User: The target is dual specificity protein phosphatase 23.

Target sequence: MTSAQPPNFSWVAPKKLAGMAMPRMPAHYQFLLENGIQHLVSLCERKPPHHDTCPGVKLHRIKIEDFCAPSMDQIKRFLSIVEEANSKGEGVAVHCMLGFGRTGTMLACYL

Starting minibinder sequence: MSEEEKLEKMIEDNKRMFDRLAKRIAKMSKDDPEYKKYLRIKGIYADEIMFLIIELAAHRAQQQ

Predicted structure:
């Protein structure tokens, strides 16, 4: 199987939580599986393409409107997804396109 | 204060600022020369809140 590192992929908590840009090809999802990541949290209004090609990666959609902060319910849901996955030894990747200002997401990747 | 508590407080503080800006923008005319500036600042707070939530999740994951 072909794998390729997703754009801007970086571990925030090794083996447990990673950030990345929107996956664009099936090989990006294979990379997630190879690195122990079985959950992708999508924060974008757009659905990530090709997620159906890799059923081993569960897609969780928490759509946050462009230029808006997440609600408390959305925050709780995100945190719960990560905690539950990690309790089973499974990693989580989160992707958002760009937040409001778009530079905020770039700053997070830079830091 | 624990690192988790610090992150939670930073999230709360940024949400308070976000809410203040949203209220100010709601009272502004879209023709106000500062309107686009305040929209951009509000978005910076939204992005910062998102970053802090990811940091909180990562911190909790490391403690499990």
């Amino acid at each position: 199987m072909t794998s390729a590192q997703p754009p801007n992929f970086s571990w925030v908590a090794p083996k447990k939580l990673a950030g990345m840009a929107m996956p664009r090809m099936p090989a990006h999802y294979q990379f997630l599986l190879e690195n122990g990541i079985q959950h992708l949290v999508s924060l974008c209004e757009r659905k990530p393409p090709h997620h159906d090609t890799c059923p081993g990666v569960k897609l969780h959609r928490i759509k946050i409107e462009d230029f808006c902060a997440p609600s408390m319910d959305q925050i709780k849901r995100f945190l719960s997804i990560v905690e539950e996955a990690n309790s089973k030894g499974e990693g989580v990747a989160v992707h958002c396109m760009l937040g409001f200002g778009r530079t905020g997401t770039m700053l997070a990747c830079y830091l | 204060m624990s690192e988790e508590e610090k992150l939670e407080k930073m999230i709360e503080d940024n949400k308070r600022m976000f809410d203040r800006l949203a209220k100010r923008i709601a009272k502004m005319s879209k023709d106000d020369p500062e309107y686009k500036k305040y929209l951009r600042i509000k978005g910076i707070y939204a992005d910062e809140i998102m970053f802090l939530i990811i940091e909180l999740a990562a911190h909790r994951a490391q403690q499990q």

Reply: All structures and outcomes here are computed predictions, so real binding may differ.

User: Does G to R at position 43 of the binder improve the predicted fit to the target?

Reply: No, predicted binding worsens. G43, in the binder's second helix, only grazes the target's F100. With arginine, the binder has no reliable placement, perhaps because a charge suits that nonpolar neighbor poorly.

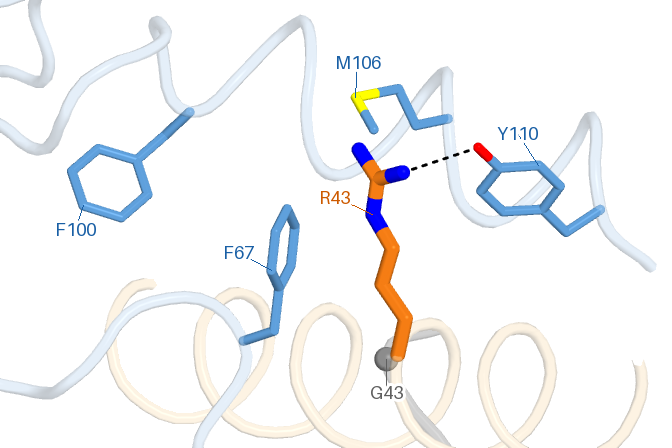
G to R at position 43, with the old residue gray, the new one orange and target F67, F100, M106 and Y110 blue. These views use one predicted model apiece and draw its polar contacts as dashes; the text follows the consensus of the predictions, so the two can differ.

User: True or false: L to D at position 39 is predicted to bind less tightly than the best design so far.

Reply: True, it is expected to bind less tightly. Binder L39 has no consistent target contact, yet this candidate cannot be placed with confidence. Contacts don't explain this, though aspartate may destabilize the second helix.

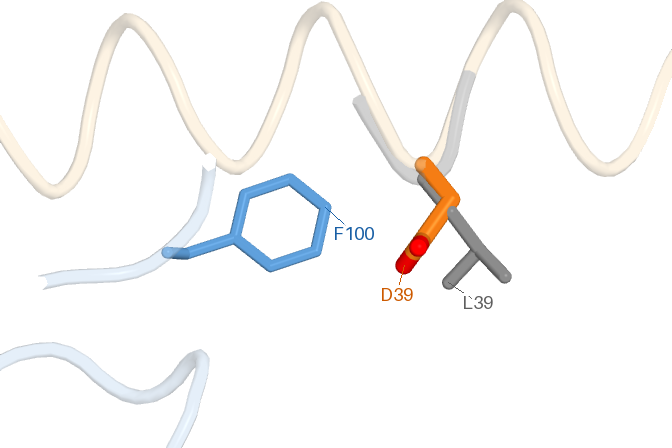
L to D at position 39, overlaid on the earlier pose near target F100.

User: Describe the change in predicted affinity from G to Y at position 43.

Reply: Predicted affinity holds steady, so the starting design stays. Where glycine brushes target F100, tyrosine rests against target F67, and binder L56 gains contact with target L79. A large ring is tolerated, which suggests that size alone is not arginine's problem.

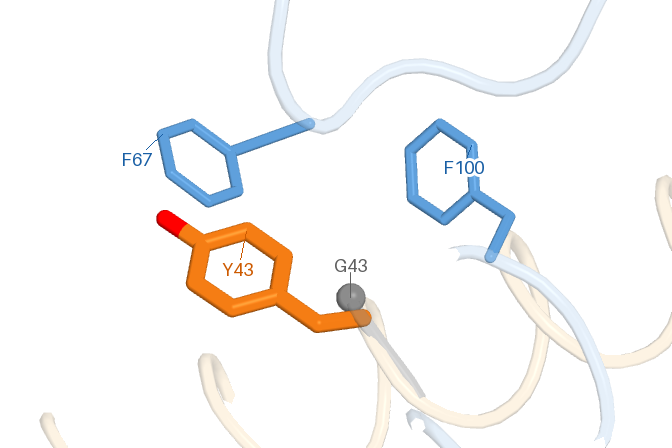
G to Y at position 43, with target F67 and F100.

User: Does A to F at position 58 improve modelled complementarity?

Reply: No, modelled binding weakens. Binder A58 sits against V12 in a target strand. Phenylalanine leaves the docking uncertain, probably because its ring needs more room than alanine's methyl group.

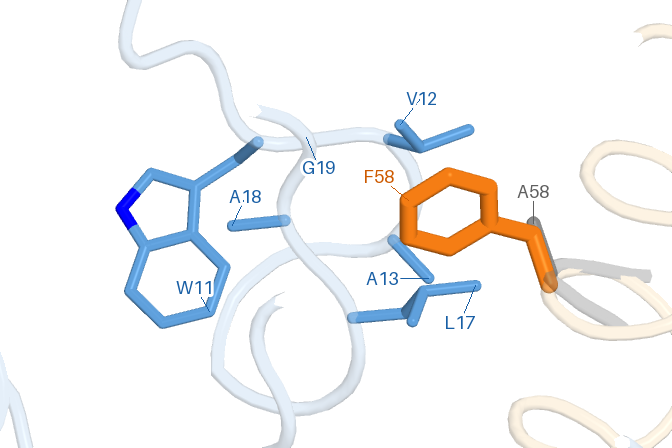
A to F at position 58, superimposed on the earlier pose beside target W11, V12, A13 and L17.

User: True or false: I to Y at position 54 loosens predicted binding.

Reply: True, predicted binding is looser. Binder I54 nestles against V12 and V94 on the target's strands, while tyrosine yields no dependable complex. These valines likely prefer an aliphatic partner to a longer ring with a polar tip.

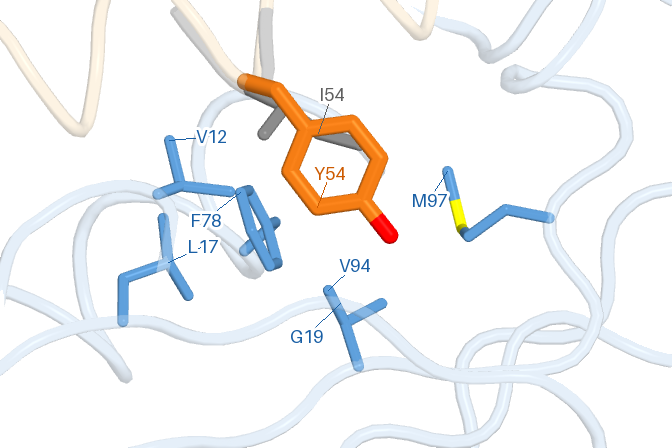
I to Y at position 54, among target V12, L17, F78 and V94.

User: How does predicted affinity respond to F to A at position 51?

Reply: It rises sharply, making this the best design so far. Binder F51 only skims target L111, and alanine has no steady partner. Elsewhere, binder Q64 gains a hydrogen bond to the backbone of target E83, while binder Q62 loses contact with target A13. Removing a bulky, little-used ring may let the second helix settle better.

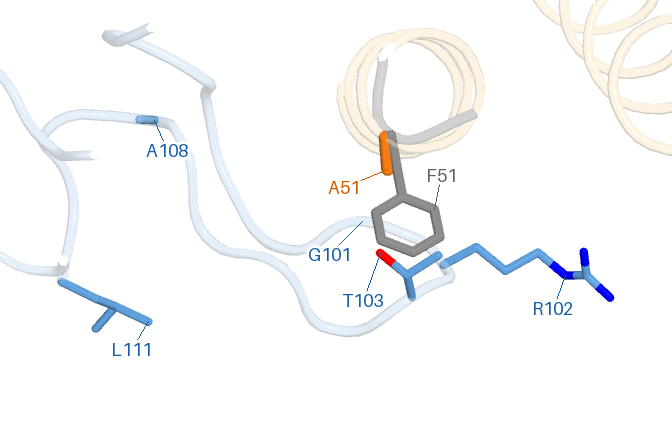
F to A at position 51, near target T103, A108 and L111.

User: With A51 carried forward, does A to R at position 58 improve the predicted fit?

Reply: No, predicted binding is much worse. Alanine's contact with target V12 gives way to an uncertain placement. Since aromatic and charged replacements both lose ground, limited space is the likely cause.

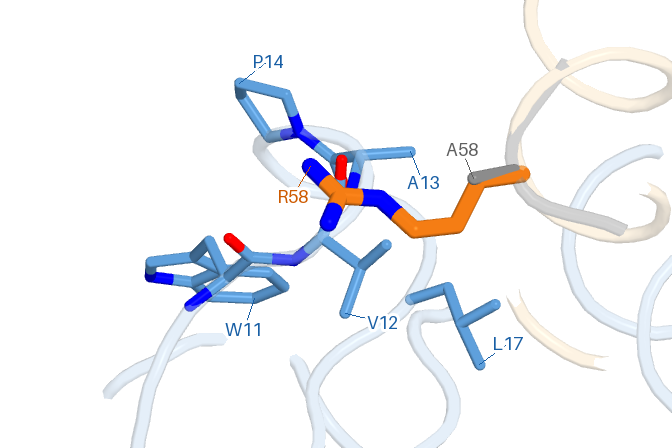
A to R at position 58, laid over the earlier pose beside target V12, A13 and P14.

User: True or false: Q to D at position 64 weakens computed binding.

Reply: True, computed binding is weaker. At the binder's tail, Q64 hydrogen-bonds to the backbone of target E83, whereas aspartate merely brushes target K16. Its shorter side chain cannot donate a hydrogen bond, and E83 may repel its charge.

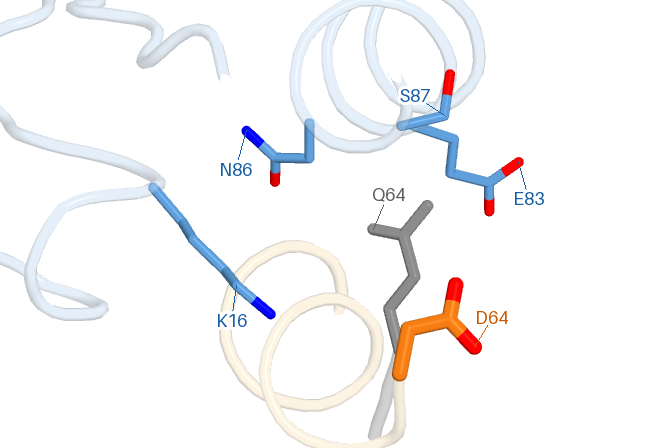
Q to D at position 64, with target K16, E83, N86 and S87.

User: What happens to predicted affinity with A to W at position 61?

Reply: It falls steeply. Binder A61, late in the second helix, lies against target K16 and hydrogen-bonds to it through its own backbone. No convincing arrangement emerges with tryptophan, whose bulk may prevent that close approach.

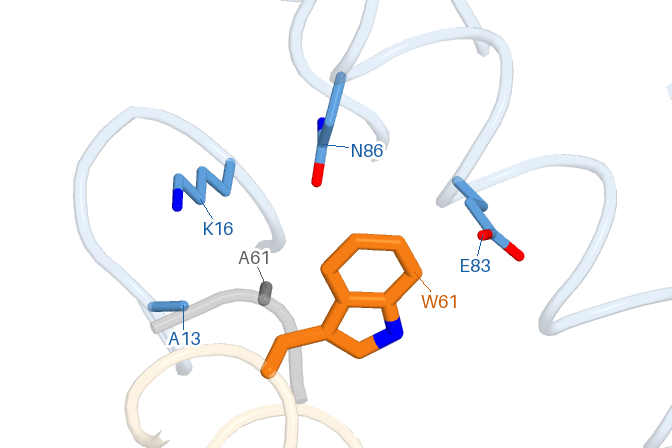
A to W at position 61, beside target A13, K16, E83 and N86.

User: Does A to Q at position 61 make the modelled surfaces match better?

Reply: No, modelled binding worsens greatly. Alanine holds close to target K16, but glutamine leaves the binder's position unresolved. Even a flexible, polar side chain seems too large here.

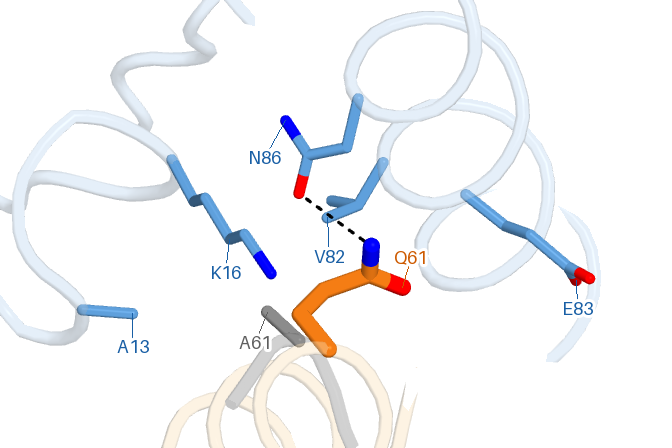
A to Q at position 61, near target K16, V82, E83 and N86.

User: True or false: I to V at position 53 is expected to bind less tightly than the best design so far.

Reply: False; it is predicted to bind far more tightly, and V53 is kept. In the second helix, I53 touches target P70, I75 and F78, while valine retains only I75 and F78. Trimming one carbon may let the binder sit more comfortably against this hydrophobic target helix.

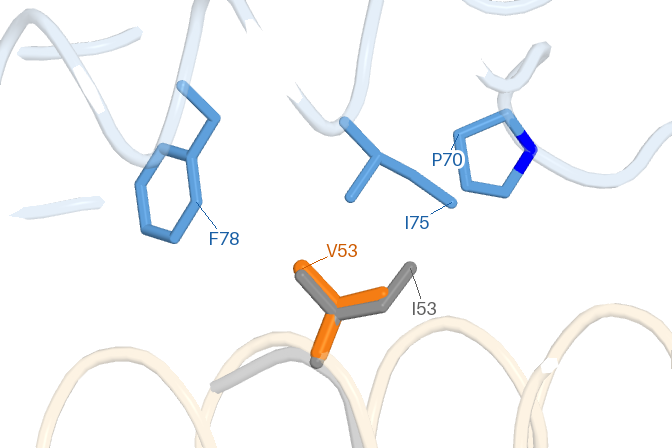
I to V at position 53, against target P70, I75 and F78.

User: Describe the effect of V to W at position 53 on predicted affinity.

Reply: Predicted affinity falls. Tryptophan keeps valine's partners, reaches target L43, I64 and P70, and hydrogen-bonds to the backbone of I75. Binder M50 and Q64 also gain packing against target I64 and E83, respectively. The added contacts don't explain the loss, but accommodating the ring may strain the fit.

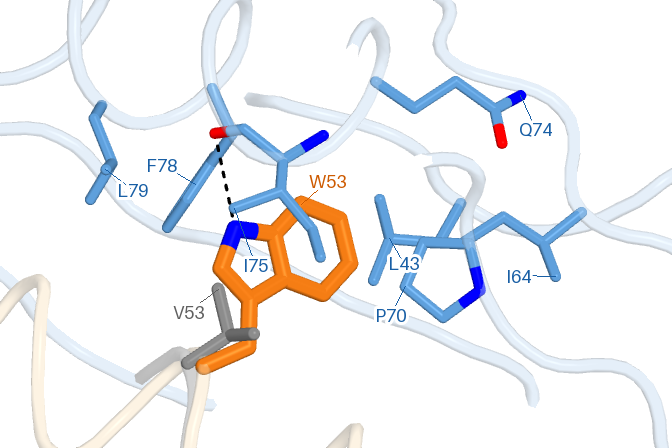
V to W at position 53, among target L43, I64, P70, I75 and F78.

User: Does A to L at position 57 improve predicted complementarity?

Reply: No, predicted binding is far weaker. Binder A57 lies against target F78, and leucine gives no trustworthy placement. Although its chemistry suits an aromatic neighbor, its size probably pushes the helices apart.

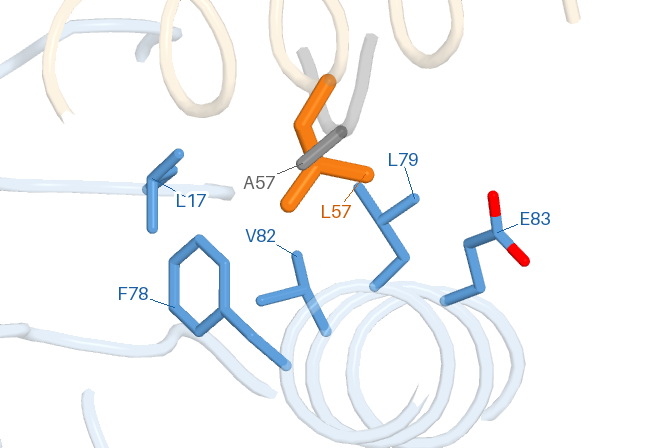
A to L at position 57, with target L17, F78, L79 and V82.

User: True or false: M to L at position 50 reduces modelled affinity.

Reply: False; modelled binding is roughly equal, and M50 stays. Both side chains reach from the second helix to target L43, but leucine trades target P70 for F100. One hydrophobic contact appears to compensate for another.

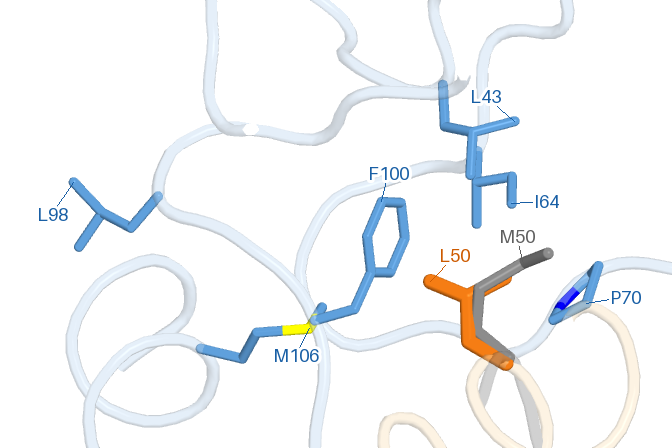
M to L at position 50, near target L43, P70 and F100.

User: How does predicted affinity change with R to N at position 40?

Reply: It stays about level, so R40 remains. Neither side chain makes a lasting target contact from this spot in the second helix, which may be why losing the charge matters little.

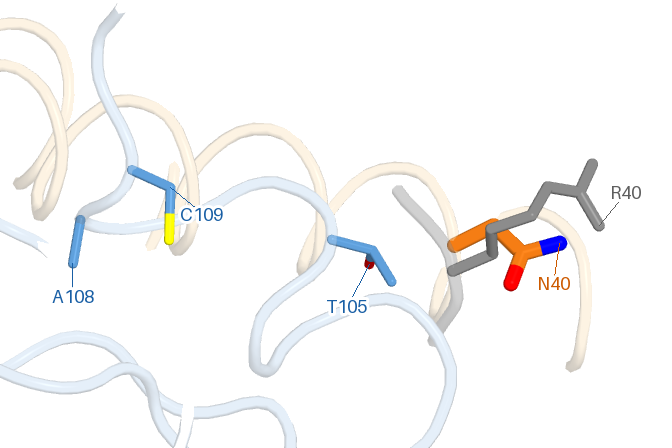
R to N at position 40, with target T105, A108 and C109.

User: Does K to F at position 15 improve the computed fit?

Reply: Yes, computed binding improves, and the mutation is kept. In the binder's first helix, K15 only grazes target A69, P70 and S71. Phenylalanine packs against target A69 and I75, plausibly covering that nonpolar patch better. Binder M50 also gains contact with target F78, while binder Q64 loses its hydrogen bond to target E83, so that bond appears dispensable.

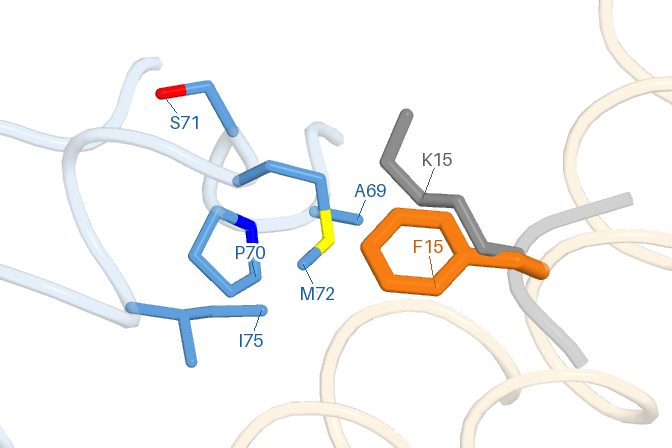
K to F at position 15, beside target A69, P70, S71 and I75.

User: Which candidate is best overall?

Reply: The one combining F to A at position 51, I to V at position 53 and K to F at position 15. It is predicted to bind far better than the start, with a confidently modelled interface.

Final sequence: MSEEEKLEKMIEDNFRMFDRLAKRIAKMSKDDPEYKKYLRIKGIYADEIMALVIELAAHRAQQQ

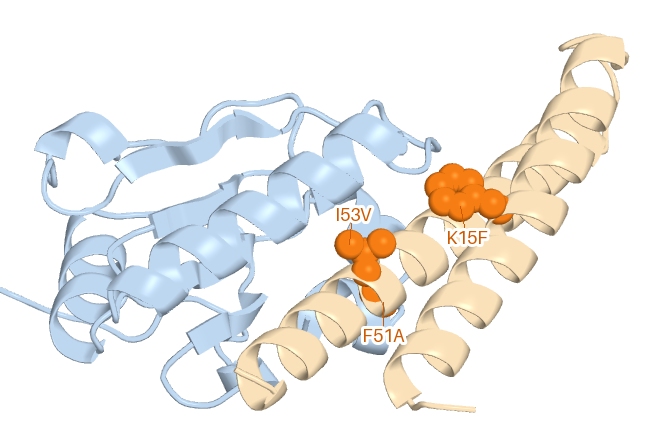
The whole final complex, with the target pale blue, the binder pale orange and side chains that differ from the start as orange spheres.

User: What does this target want from a binder?

Reply: The predictions favor a hydrophobic second helix with modestly sized side chains. Binder M50 meets target L43, P70, F78 and F100, and leucine does about as well there. Binder V53 fits target I75 and F78, outperforming isoleucine and tryptophan. Aliphatic I49 covers target P70, and I54 covers target V12, F78 and V94. Alanine is favored at binder positions 57, 58 and 61, facing target F78, V12 and K16, and over phenylalanine at 51.

On the first helix, aromatic F15 and F18 together cover target C68, A69 and I75. Hydrogen bonds link binder K42 to the backbone of target F67, binder D47 to target T103, and the backbone of binder A61 to target K16.

The predictions argue against enlarging those alanines, and against tyrosine at 54, arginine at 43 and aspartate at 39 or 64. Added bulk helps at binder position 15, but along the second helix the large predicted gains come from smaller side chains.